# Design review: a minibinder against a bacterial poly(A) polymerase

Target, a poly(A) polymerase from an unclassified bacterium (possibly a single domain): MYKVNIRTIKNTDKFIQMVKNSSGSVFLEMPDETLCDLKQNTAALQMLRMINPGELWLDLFLTDAQDSYNFMAYMVGAGA

Starting binder, 85 residues: SYMERLEEASRELIEAILAILRNKASSAEELRRLRAEAYEEIMRRPGMPVEAKASGYLFLKMVEQLMKKGVSVEELRRRAEARAQ

Co-folded model of the target and the binder:
């Protein structure tokens, strides 16, 4: 799996769309190292939309390399 | 149904987190302690689906960031309640 460290989410709609449109799984790592697939977790994605965060530290594990490049581009570009 | 149970579990966790946070944190260290307490409450709930735990975890992270910017617990509760309606 590929790890991506998210540190800021400013364009939350784009972030959520990238999760929904991912080719593989998008796992959120929680502090106890439990992994939860965000792609099918509507409640978690709606939580992200309800609050408009700037700085938000998330650790993601991705099963697809192209998805990991997409999230890295988001972090470098205007979305973060 | 499973989806109805998941939604109720998520709402229950958010309310539990807000109850823990109702005492104002006066410092980043106190906020970290309150967050740890809220997270332990999430993790210890029997029968809590991992999807609801993830939702509560995300809510807690966003609460912390907004409290650093001066958003009150009361305002967070109002926003969470409006969204749930």
């Amino acid at each position: 799996m590929y790890k991506v460290n998210i540190r800021t989410i400013k364009n939350t709609d784009k972030f959520i769309q990238m999760v929904k449109n991912s080719s593989g799984s998008v796992f959120l790592e929680m502090p106890d190292e439990t992994l939860c697939d965000l792609k099918q977790n509507t409640a978690a994605l709606q939580m992200l939309r309800m609050i408009n965060p700037g700085e938000l530290w998330l650790d993601l594990f991705l099963t697809d390399a192209q998805d990991s490049y997409n999230f890295m581009a988001y972090m470098v570009g205007a979305g973060a | 149904s499973y989806m109805e149970r998941l939604e109720e579990a998520s709402r229950e966790l958010i309310e539990a987190i807000l109850a823990i946070l109702r005492n104002k944190a006066s410092s980043a260290e106190e906020l970290r302690r309150l967050r740890a307490e809220a997270y332990e409450e999430i993790m210890r709930r029997p029968g809590m689906p991992v999807e609801a735990k993830a939702s509560g975890y995300l809510f807690l992270k966003m609460v912390e960031q907004l409290m650093k910017k001066g958003v009150s617990v009361e305002e967070l509760r109002r926003r969470a309640e409006a969204r749930a309606q």

The target site has a largely hydrophobic helical side, including Ala43, Ala44, Met47, Leu48, Met50 and Ile51. Beside it, strands carry Leu28, Met30, Pro31, Cys36 and Leu58, and a loop runs from Asn52 to Trp57. The starting binder lays its third helix across this surface, with further contacts from its other three helices.

All structures and binding outcomes described here are computed predictions, not measurements. Each step mutates the incumbent, the best design so far, and is compared with it. Residues below belong to the binder unless identified as the target's.

## Step 1: p.Tyr39Phe + p.Lys61Ile

Tyr39, in helix 2, rests against target Pro31. Lys61, in helix 3, contacts target Trp57 and Leu58 and hydrogen-bonds to that tryptophan's backbone. The double mutant should bind about as well as the starting design, which remains the incumbent.

Phe39 still meets target Pro31. Ile61 moves to target Leu56 and gives up the hydrogen bond, while binder Leu58 parts from target Leu58. Neither the hydroxyl nor the lysine's bond seems essential at this stage.

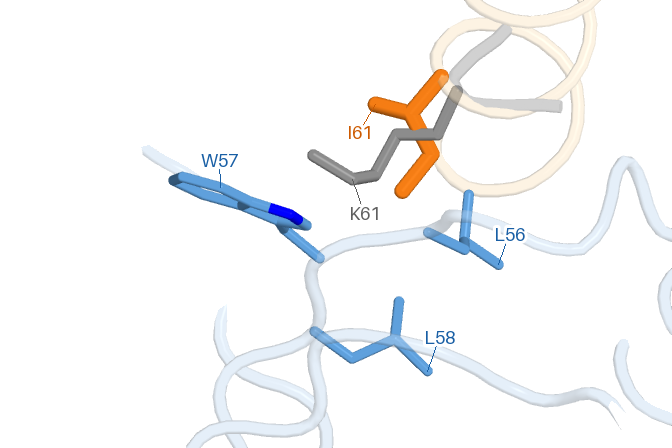
The p.Lys61Ile mutation beside target Leu56, Trp57 and Leu58, with the old side chain gray, the new one orange and target residues blue. These views use one predicted model apiece and draw its polar contacts as dashes; the discussion ignores those that don't recur across predictions.

## Step 2: p.Ala54Gly + p.Leu58Ala + p.Leu66Gln

Along helix 3, Ala54 touches target Cys36, Leu58 sits among target Leu28, Ala44 and Leu58, and Leu66 meets target Ile51. What these mutations do is sharply reduce predicted binding, and they are dropped.

No reliable bound arrangement emerges. All three reduce the hydrophobic surface facing the target, and glycine may also destabilize the helix, but their effects cannot be separated.

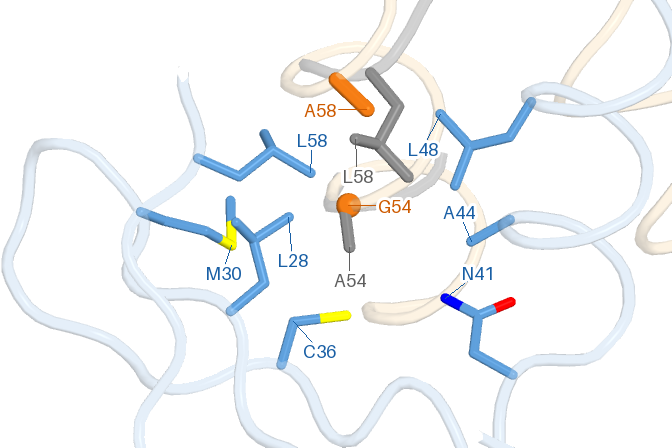
The p.Leu58Ala + p.Ala54Gly mutations with target Leu28, Cys36, Ala44, Leu48 and Leu58.

## Step 3: p.Lys53Arg + p.Ala54Lys + p.Arg83Leu

In helix 3, Lys53 grazes target Met30 and Ala54 contacts target Cys36. Arg83, in helix 4, lies against target Met50. For predicted binding, the combination is largely inconsequential, so the incumbent stays.

The binder shifts. Arg53 has no stable partner, Lys54 brushes target Met30, Leu35, Cys36 and Asn41, and Leu83 meets target Arg49 and Met50. Gains elsewhere, such as Met3 against target Thr42, may offset losses such as Tyr39 against target Pro31.

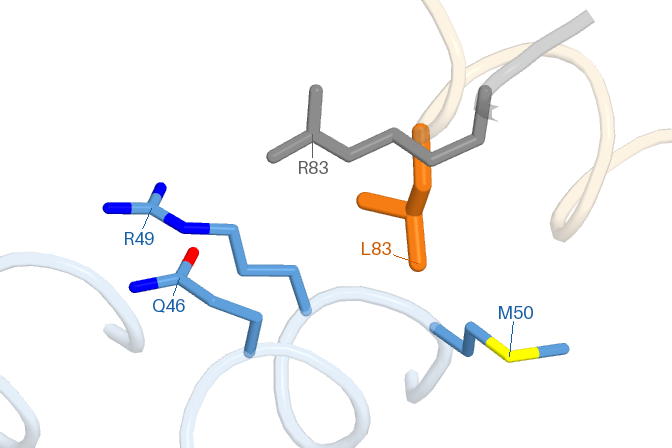
The p.Arg83Leu mutation with target Gln46, Arg49 and Met50.

## Step 4: p.Val50Leu + p.Met62Phe

Val50, early in helix 3, only skims target Met30, Thr34 and Cys36. Further along, Met62 contacts target Met47, Leu48, Ile51, Pro53 and Leu56. The prediction for this pair is improved binding, and it becomes the incumbent.

Leu50 settles against target Cys36, plausibly through its longer reach, while Phe62 covers target Ile51 and Pro53. Met3 and Ser55 gain contacts with target Thr42 and Ala43, respectively, and Arg83 bonds to the backbone of target Met50. Either mutation could be responsible.

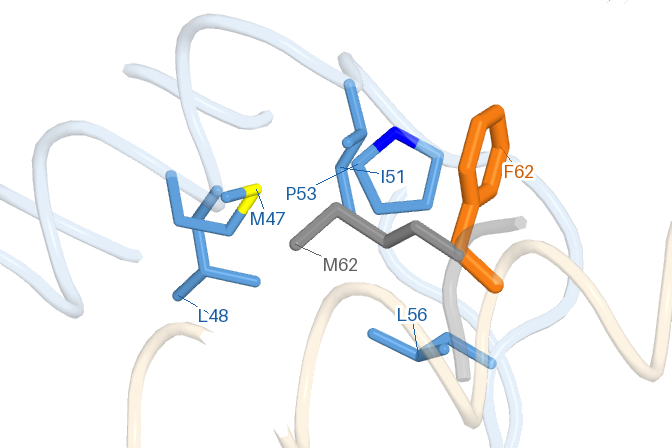
The p.Met62Phe mutation with target Met47, Leu48, Ile51, Pro53 and Leu56.

## Step 5: p.Ser55Met + p.Tyr57Met

In helix 3, Ser55 faces target Ala43 and Tyr57 lies over target Met30 and Pro31. As far as predicted binding goes, the pair is highly detrimental and is discarded.

The complex cannot be modelled with confidence. Methionine may be too long for position 55, and at 57 it may be a poor substitute for a flat ring against proline.

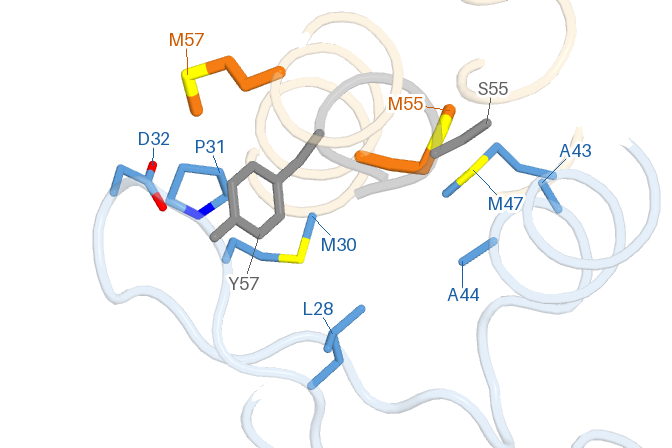
The p.Tyr57Met + p.Ser55Met mutations with target Met30, Pro31, Ala43 and Met47.

## Step 6: p.Gln65Lys + p.Ala84Ile

The binder is altered at Gln65, which touches target Glu55 from helix 3, and at Ala84 in helix 4, which has no regular partner. Its predicted grip is thereby tightened, and both mutations carry forward.

Lys65 stays against target Glu55 and hydrogen-bonds to the backbone of target Pro53 and Glu55. Ile84 just reaches target Met50. An amine suits exposed loop carbonyls, a plausible explanation, although neither mutation is tested alone.

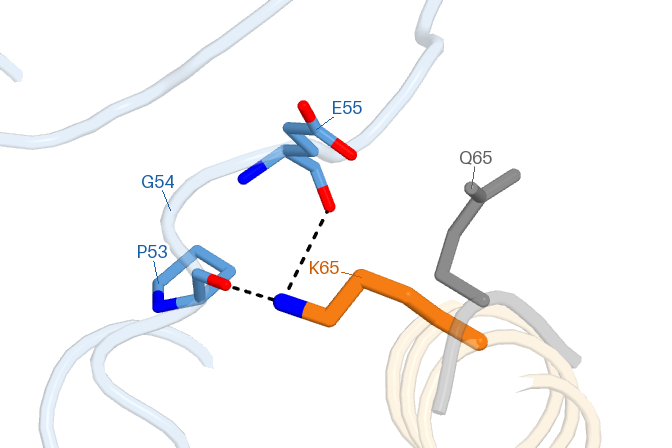
The p.Gln65Lys mutation with target Pro53, Gly54 and Glu55.

## Step 7: p.Leu58Tyr + p.Arg83Gln

Binder Leu58 nestles among target Leu28, Ala44, Leu48 and Leu58, while Arg83 contacts target Met50 and bonds to its backbone. The mutant should bind far less avidly than the incumbent and is set aside.

Its placement is uncertain. Tyrosine probably brings too much bulk, and a hydroxyl, into a nonpolar hollow. Losing Arg83 may contribute, though step 3 tolerates leucine there.

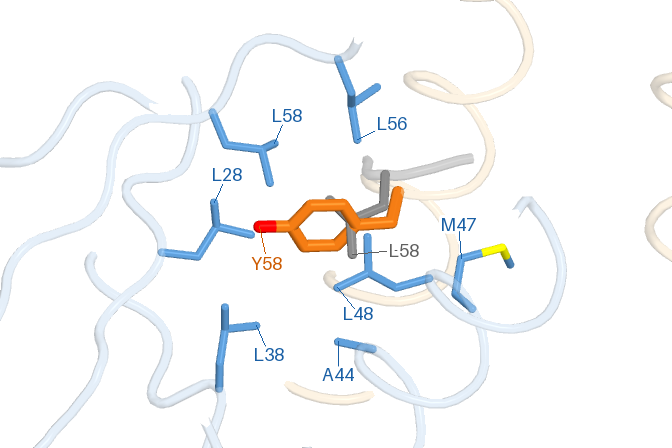
The p.Leu58Tyr mutation, overlaid on the incumbent's pose, with target Leu28, Ala44, Leu48 and Leu58.

## Step 8: p.Glu7Arg + p.Ser10Asp + p.Ser55Asn

From helix 1, Glu7 brushes target Gln46 and Ser10 brushes target Ala43, against which Ser55 also rests. The expected effect is a steep reduction in binding, so the incumbent holds.

Arg7 finds no lasting contact, while Asp10 and Asn55 remain by target Ala43. Leu6 loses that alanine, and Ile14 loses target Met47. Larger polar groups crowding a nonpolar patch may push helix 1 away.

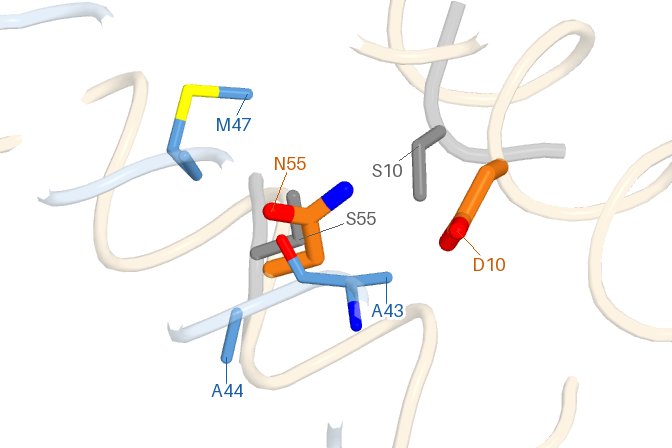
The p.Ser55Asn + p.Ser10Asp mutations with target Ala43, Ala44 and Met47.

## Step 9: p.Ile14Gln + p.Ala28Ser + p.Phe62Lys

Ile14, in helix 1, touches target Met47, and Phe62 covers target Ile51 and Pro53. Ala28, in helix 2, has no consistent contact. For predicted binding, the trio is beneficial and becomes the incumbent.

Lys62 runs along target Met47, Leu48, Pro53 and Leu56 and bonds to the backbone of target Met47, Leu48 and Met50. Its amine may cap carbonyls at the end of the target helix, which phenylalanine cannot do. Gln14 keeps target Met47, Ser28 stays uninvolved and Gln85 gains target Ile51. The gain belongs to the set as a whole.

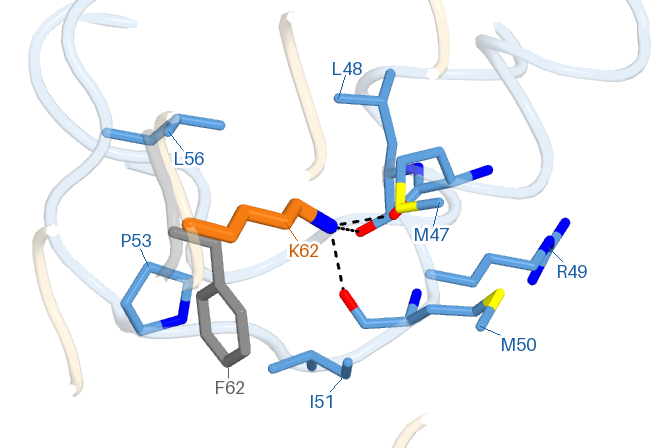
The p.Phe62Lys mutation with target Met47, Leu48, Met50, Ile51 and Pro53.

## Step 10: p.Tyr39Leu + p.Ala54Asn + p.Gln85Tyr

Tyr39 contacts target Pro31 and bonds to the backbone of target Asp32. Ala54 meets target Cys36, and the terminal Gln85 touches target Met50 and Ile51. The model reports severely impaired binding, and none is kept.

There is no dependable structure to explain why. Losing the ring at 39 may matter, since step 1 tolerates phenylalanine. Bulk at 54 is an incomplete explanation, because step 3 accommodates lysine.

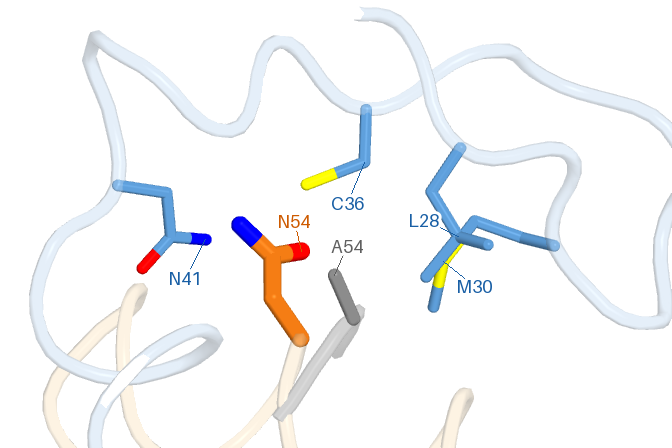
The p.Ala54Asn mutation with target Leu28, Met30, Cys36 and Asn41.

## Step 11: p.Met3Arg + p.Leu21Phe

Met3, in helix 1, rests on target Thr42, while the loop residue Leu21 has no stable target contact. As far as computed binding goes, the pair is beneficial and is carried forward.

Arg3 only grazes target Thr42 and Gln46, and Phe21 remains unengaged. The contacts do not explain the improvement.

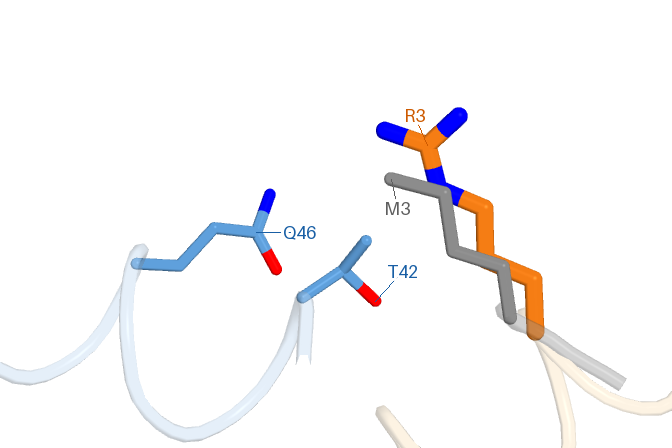
The p.Met3Arg mutation with target Thr42 and Gln46.

## Step 12: p.Leu50Ile + p.Ser55Ala

The binder changes at Leu50, which contacts target Cys36, and Ser55, which touches target Ala43 and now bonds to its backbone. Its modelled grip loosens, and the incumbent stays.

Ile50 meets target Thr34 and Cys36, Ala55 meets target Ala43 and Ala44, and Lys65 gains a salt bridge to target Glu55. The lost serine bond, or a beta-branched residue in the helix, may outweigh these additions.

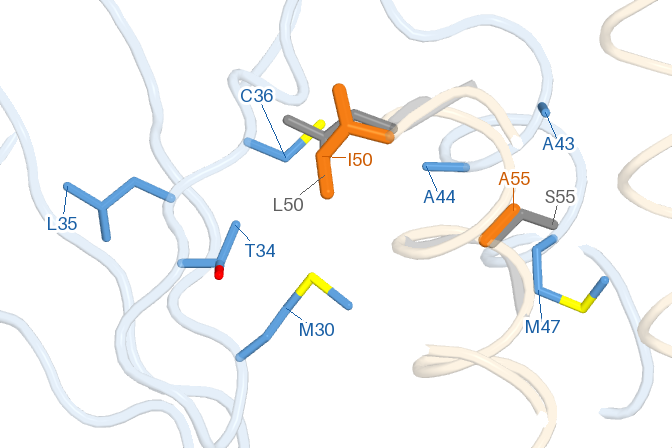
The p.Leu50Ile + p.Ser55Ala mutations with target Thr34, Cys36, Ala43 and Ala44.

## Step 13: p.Leu58Trp + p.Lys61Met + p.Lys62Tyr

Binder Leu58 fills the target's leucine-lined hollow. Lys61 bonds to the backbone of target Trp57, and Lys62 now to that of target Ile51, Asn52 and Pro53. The mutant should bind much less avidly than the incumbent and is rejected.

No trustworthy complex results. Tryptophan probably overfills the hollow, while the other mutations remove two amines that hold the target backbone.

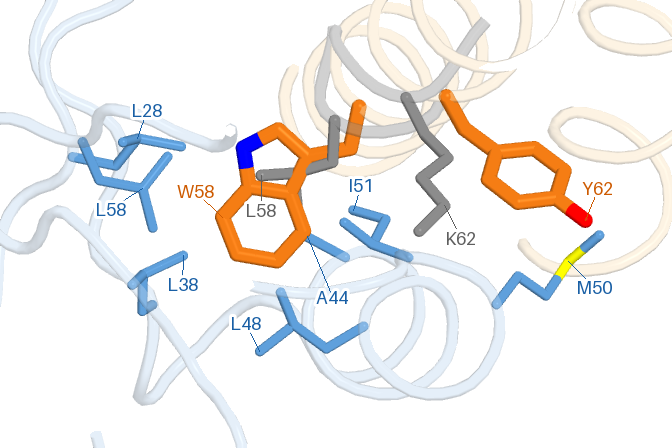
The p.Leu58Trp + p.Lys62Tyr mutations with target Leu28, Ala44, Leu48, Ile51 and Leu58.

## Step 14: p.Leu6Ile + p.Met43Phe + p.Tyr57Arg

Leu6, in helix 1, contacts target Ala43. Met43, in helix 2, skims target Met30, Asp32 and Thr34, and Tyr57 covers target Leu28, Met30 and Pro31. What this set does is greatly weaken predicted binding, so it is dropped.

The new contacts are unresolved. Arginine would put a charge on a nonpolar patch. Together with step 5, this suggests a need for the ring at 57, though neither step isolates it.

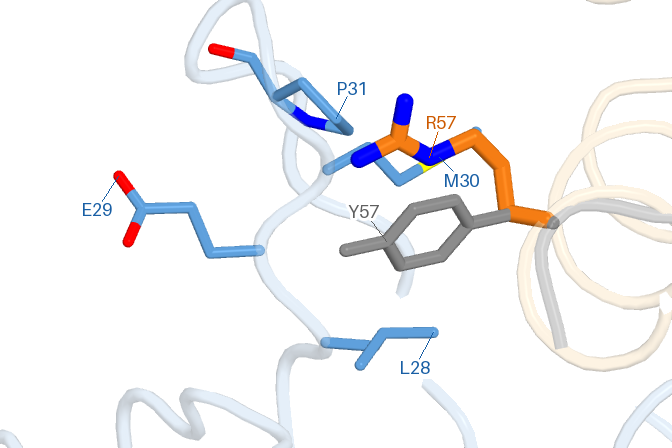
The p.Tyr57Arg mutation, overlaid on the incumbent's pose, with target Leu28, Glu29, Met30 and Pro31.

## Step 15: p.Ser55Ala + p.Gly56Ala

Ser55 touches target Ala43 and bonds to its backbone, while neighboring Gly56 has no persistent contact. For expected binding, the pair makes little difference, and the incumbent is retained.

Ala55 contacts target Ala43 and Ala44, and Ala56 gains no partner. The serine bond appears dispensable, making isoleucine at 50 the likelier problem in step 12.

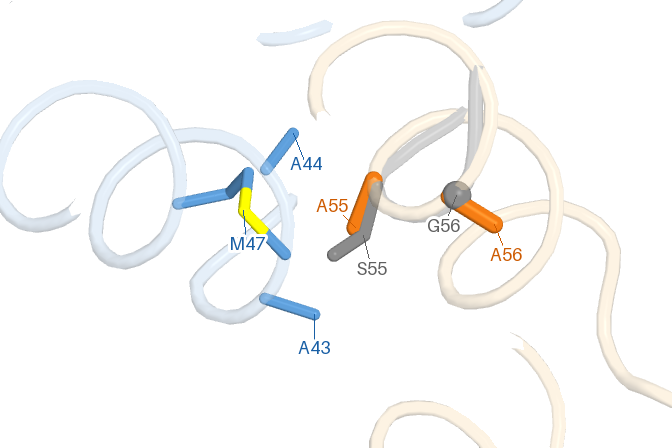
The p.Ser55Ala + p.Gly56Ala mutations with target Ala43, Ala44 and Met47.

## Step 16: p.Ser55Ala + p.Phe59Tyr + p.Met67Arg

Within helix 3, Ser55 bonds to target Ala43, Phe59 lies against target Met47 and Met50, and Met67 has no regular partner. The model indicates improved binding, and all three join the incumbent.

Ala55 and Tyr59 keep the same neighbors, Arg67 remains unengaged, and Lys62 loses its bond to target Ile51. Nothing in the contacts accounts for the gain. Since Ala55 brings no improvement in its other pairings, Tyr59 or Arg67 may be responsible.

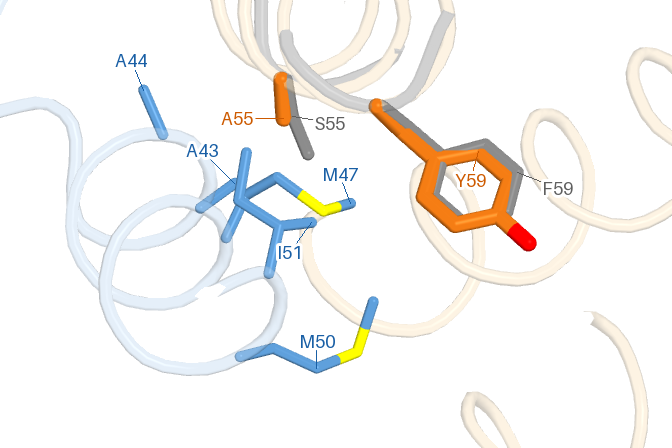
The p.Ser55Ala + p.Phe59Tyr mutations with target Ala43, Met47 and Met50.

## Step 17: p.Leu50Val + p.Lys69Gln

Leu50 contacts target Thr34 and Cys36, while Lys69, late in helix 3, makes no sustained contact. In terms of predicted binding, the pair is strongly detrimental and is not kept.

Val50 retains only target Cys36, and Gln69 brushes target Asn52. Tyr39 no longer rests on target Asp32, and Lys62 loses its bonds to target Asn52 and Pro53. The result fits a preference for leucine over beta-branched residues at 50, although Gln69 may contribute.

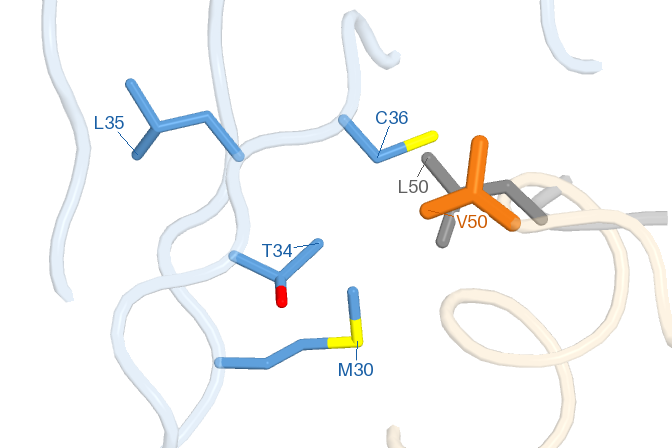
The p.Leu50Val mutation with target Met30, Thr34, Leu35 and Cys36.

## Step 18: p.Ala55Glu + p.Lys65Asn

The binder is altered at Ala55, which faces target Ala43, and Lys65, which lies along target Glu55 and bonds to its backbone. Its predicted grip is greatly loosened, and the incumbent stands.

Binder Glu55 meets target Ala43 and Met47, which lose their contacts with binder Leu6 and Gln14. Asn65 keeps the backbone bond but not the packing. As in step 8, a larger polar residue at 55 may displace helix 1.

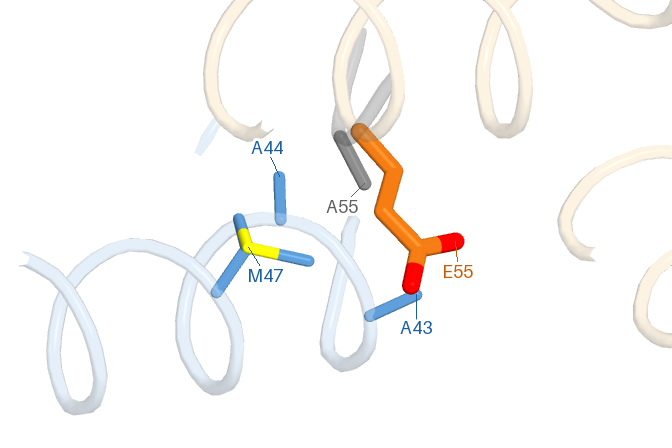
The p.Ala55Glu mutation with target Ala43, Ala44 and Met47.

## The final design

The best design is the step 16 incumbent, predicted to bind far better than the start, with a confidently modelled interface. It carries p.Met3Arg + p.Ile14Gln + p.Leu21Phe + p.Ala28Ser + p.Val50Leu + p.Ser55Ala + p.Phe59Tyr + p.Met62Lys + p.Gln65Lys + p.Met67Arg + p.Ala84Ile.

Final sequence: SYRERLEEASRELQEAILAIFRNKASSSEELRRLRAEAYEEIMRRPGMPLEAKAAGYLYLKKVEKLRKKGVSVEELRRRAEARIQ

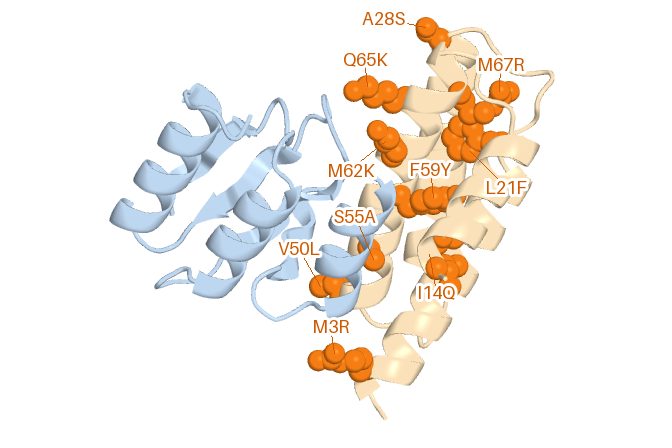
The whole final complex, with the target pale blue, the binder pale orange and side chains that differ from the start as orange spheres.

## What this target wants

The predictions favor an interface carried by helix 3, though each preference is inferred from combined mutations. They favor leucine at 58 in the hollow formed by target Leu28, Ala44, Leu48 and Leu58, leucine at 50 against target Thr34 and Cys36, and a small alanine or serine at 55 against target Ala43. Aromatic rings suit positions 39 and 57, by target Met30 and Pro31, and position 59, by target Met47 and Met50.

At the edge of this core, they favor lysines at 62 and 65, donating hydrogen bonds to the target backbone around Asn52 to Glu55. Binder Lys61 makes a similar bond but appears more replaceable. Leu6 and Gln14 add support from helix 1.

The predictions disfavor combinations that shrink or enlarge position 58, put a beta-branched residue at 50, place anything larger than serine at 55, or remove the ring at 39 or 57.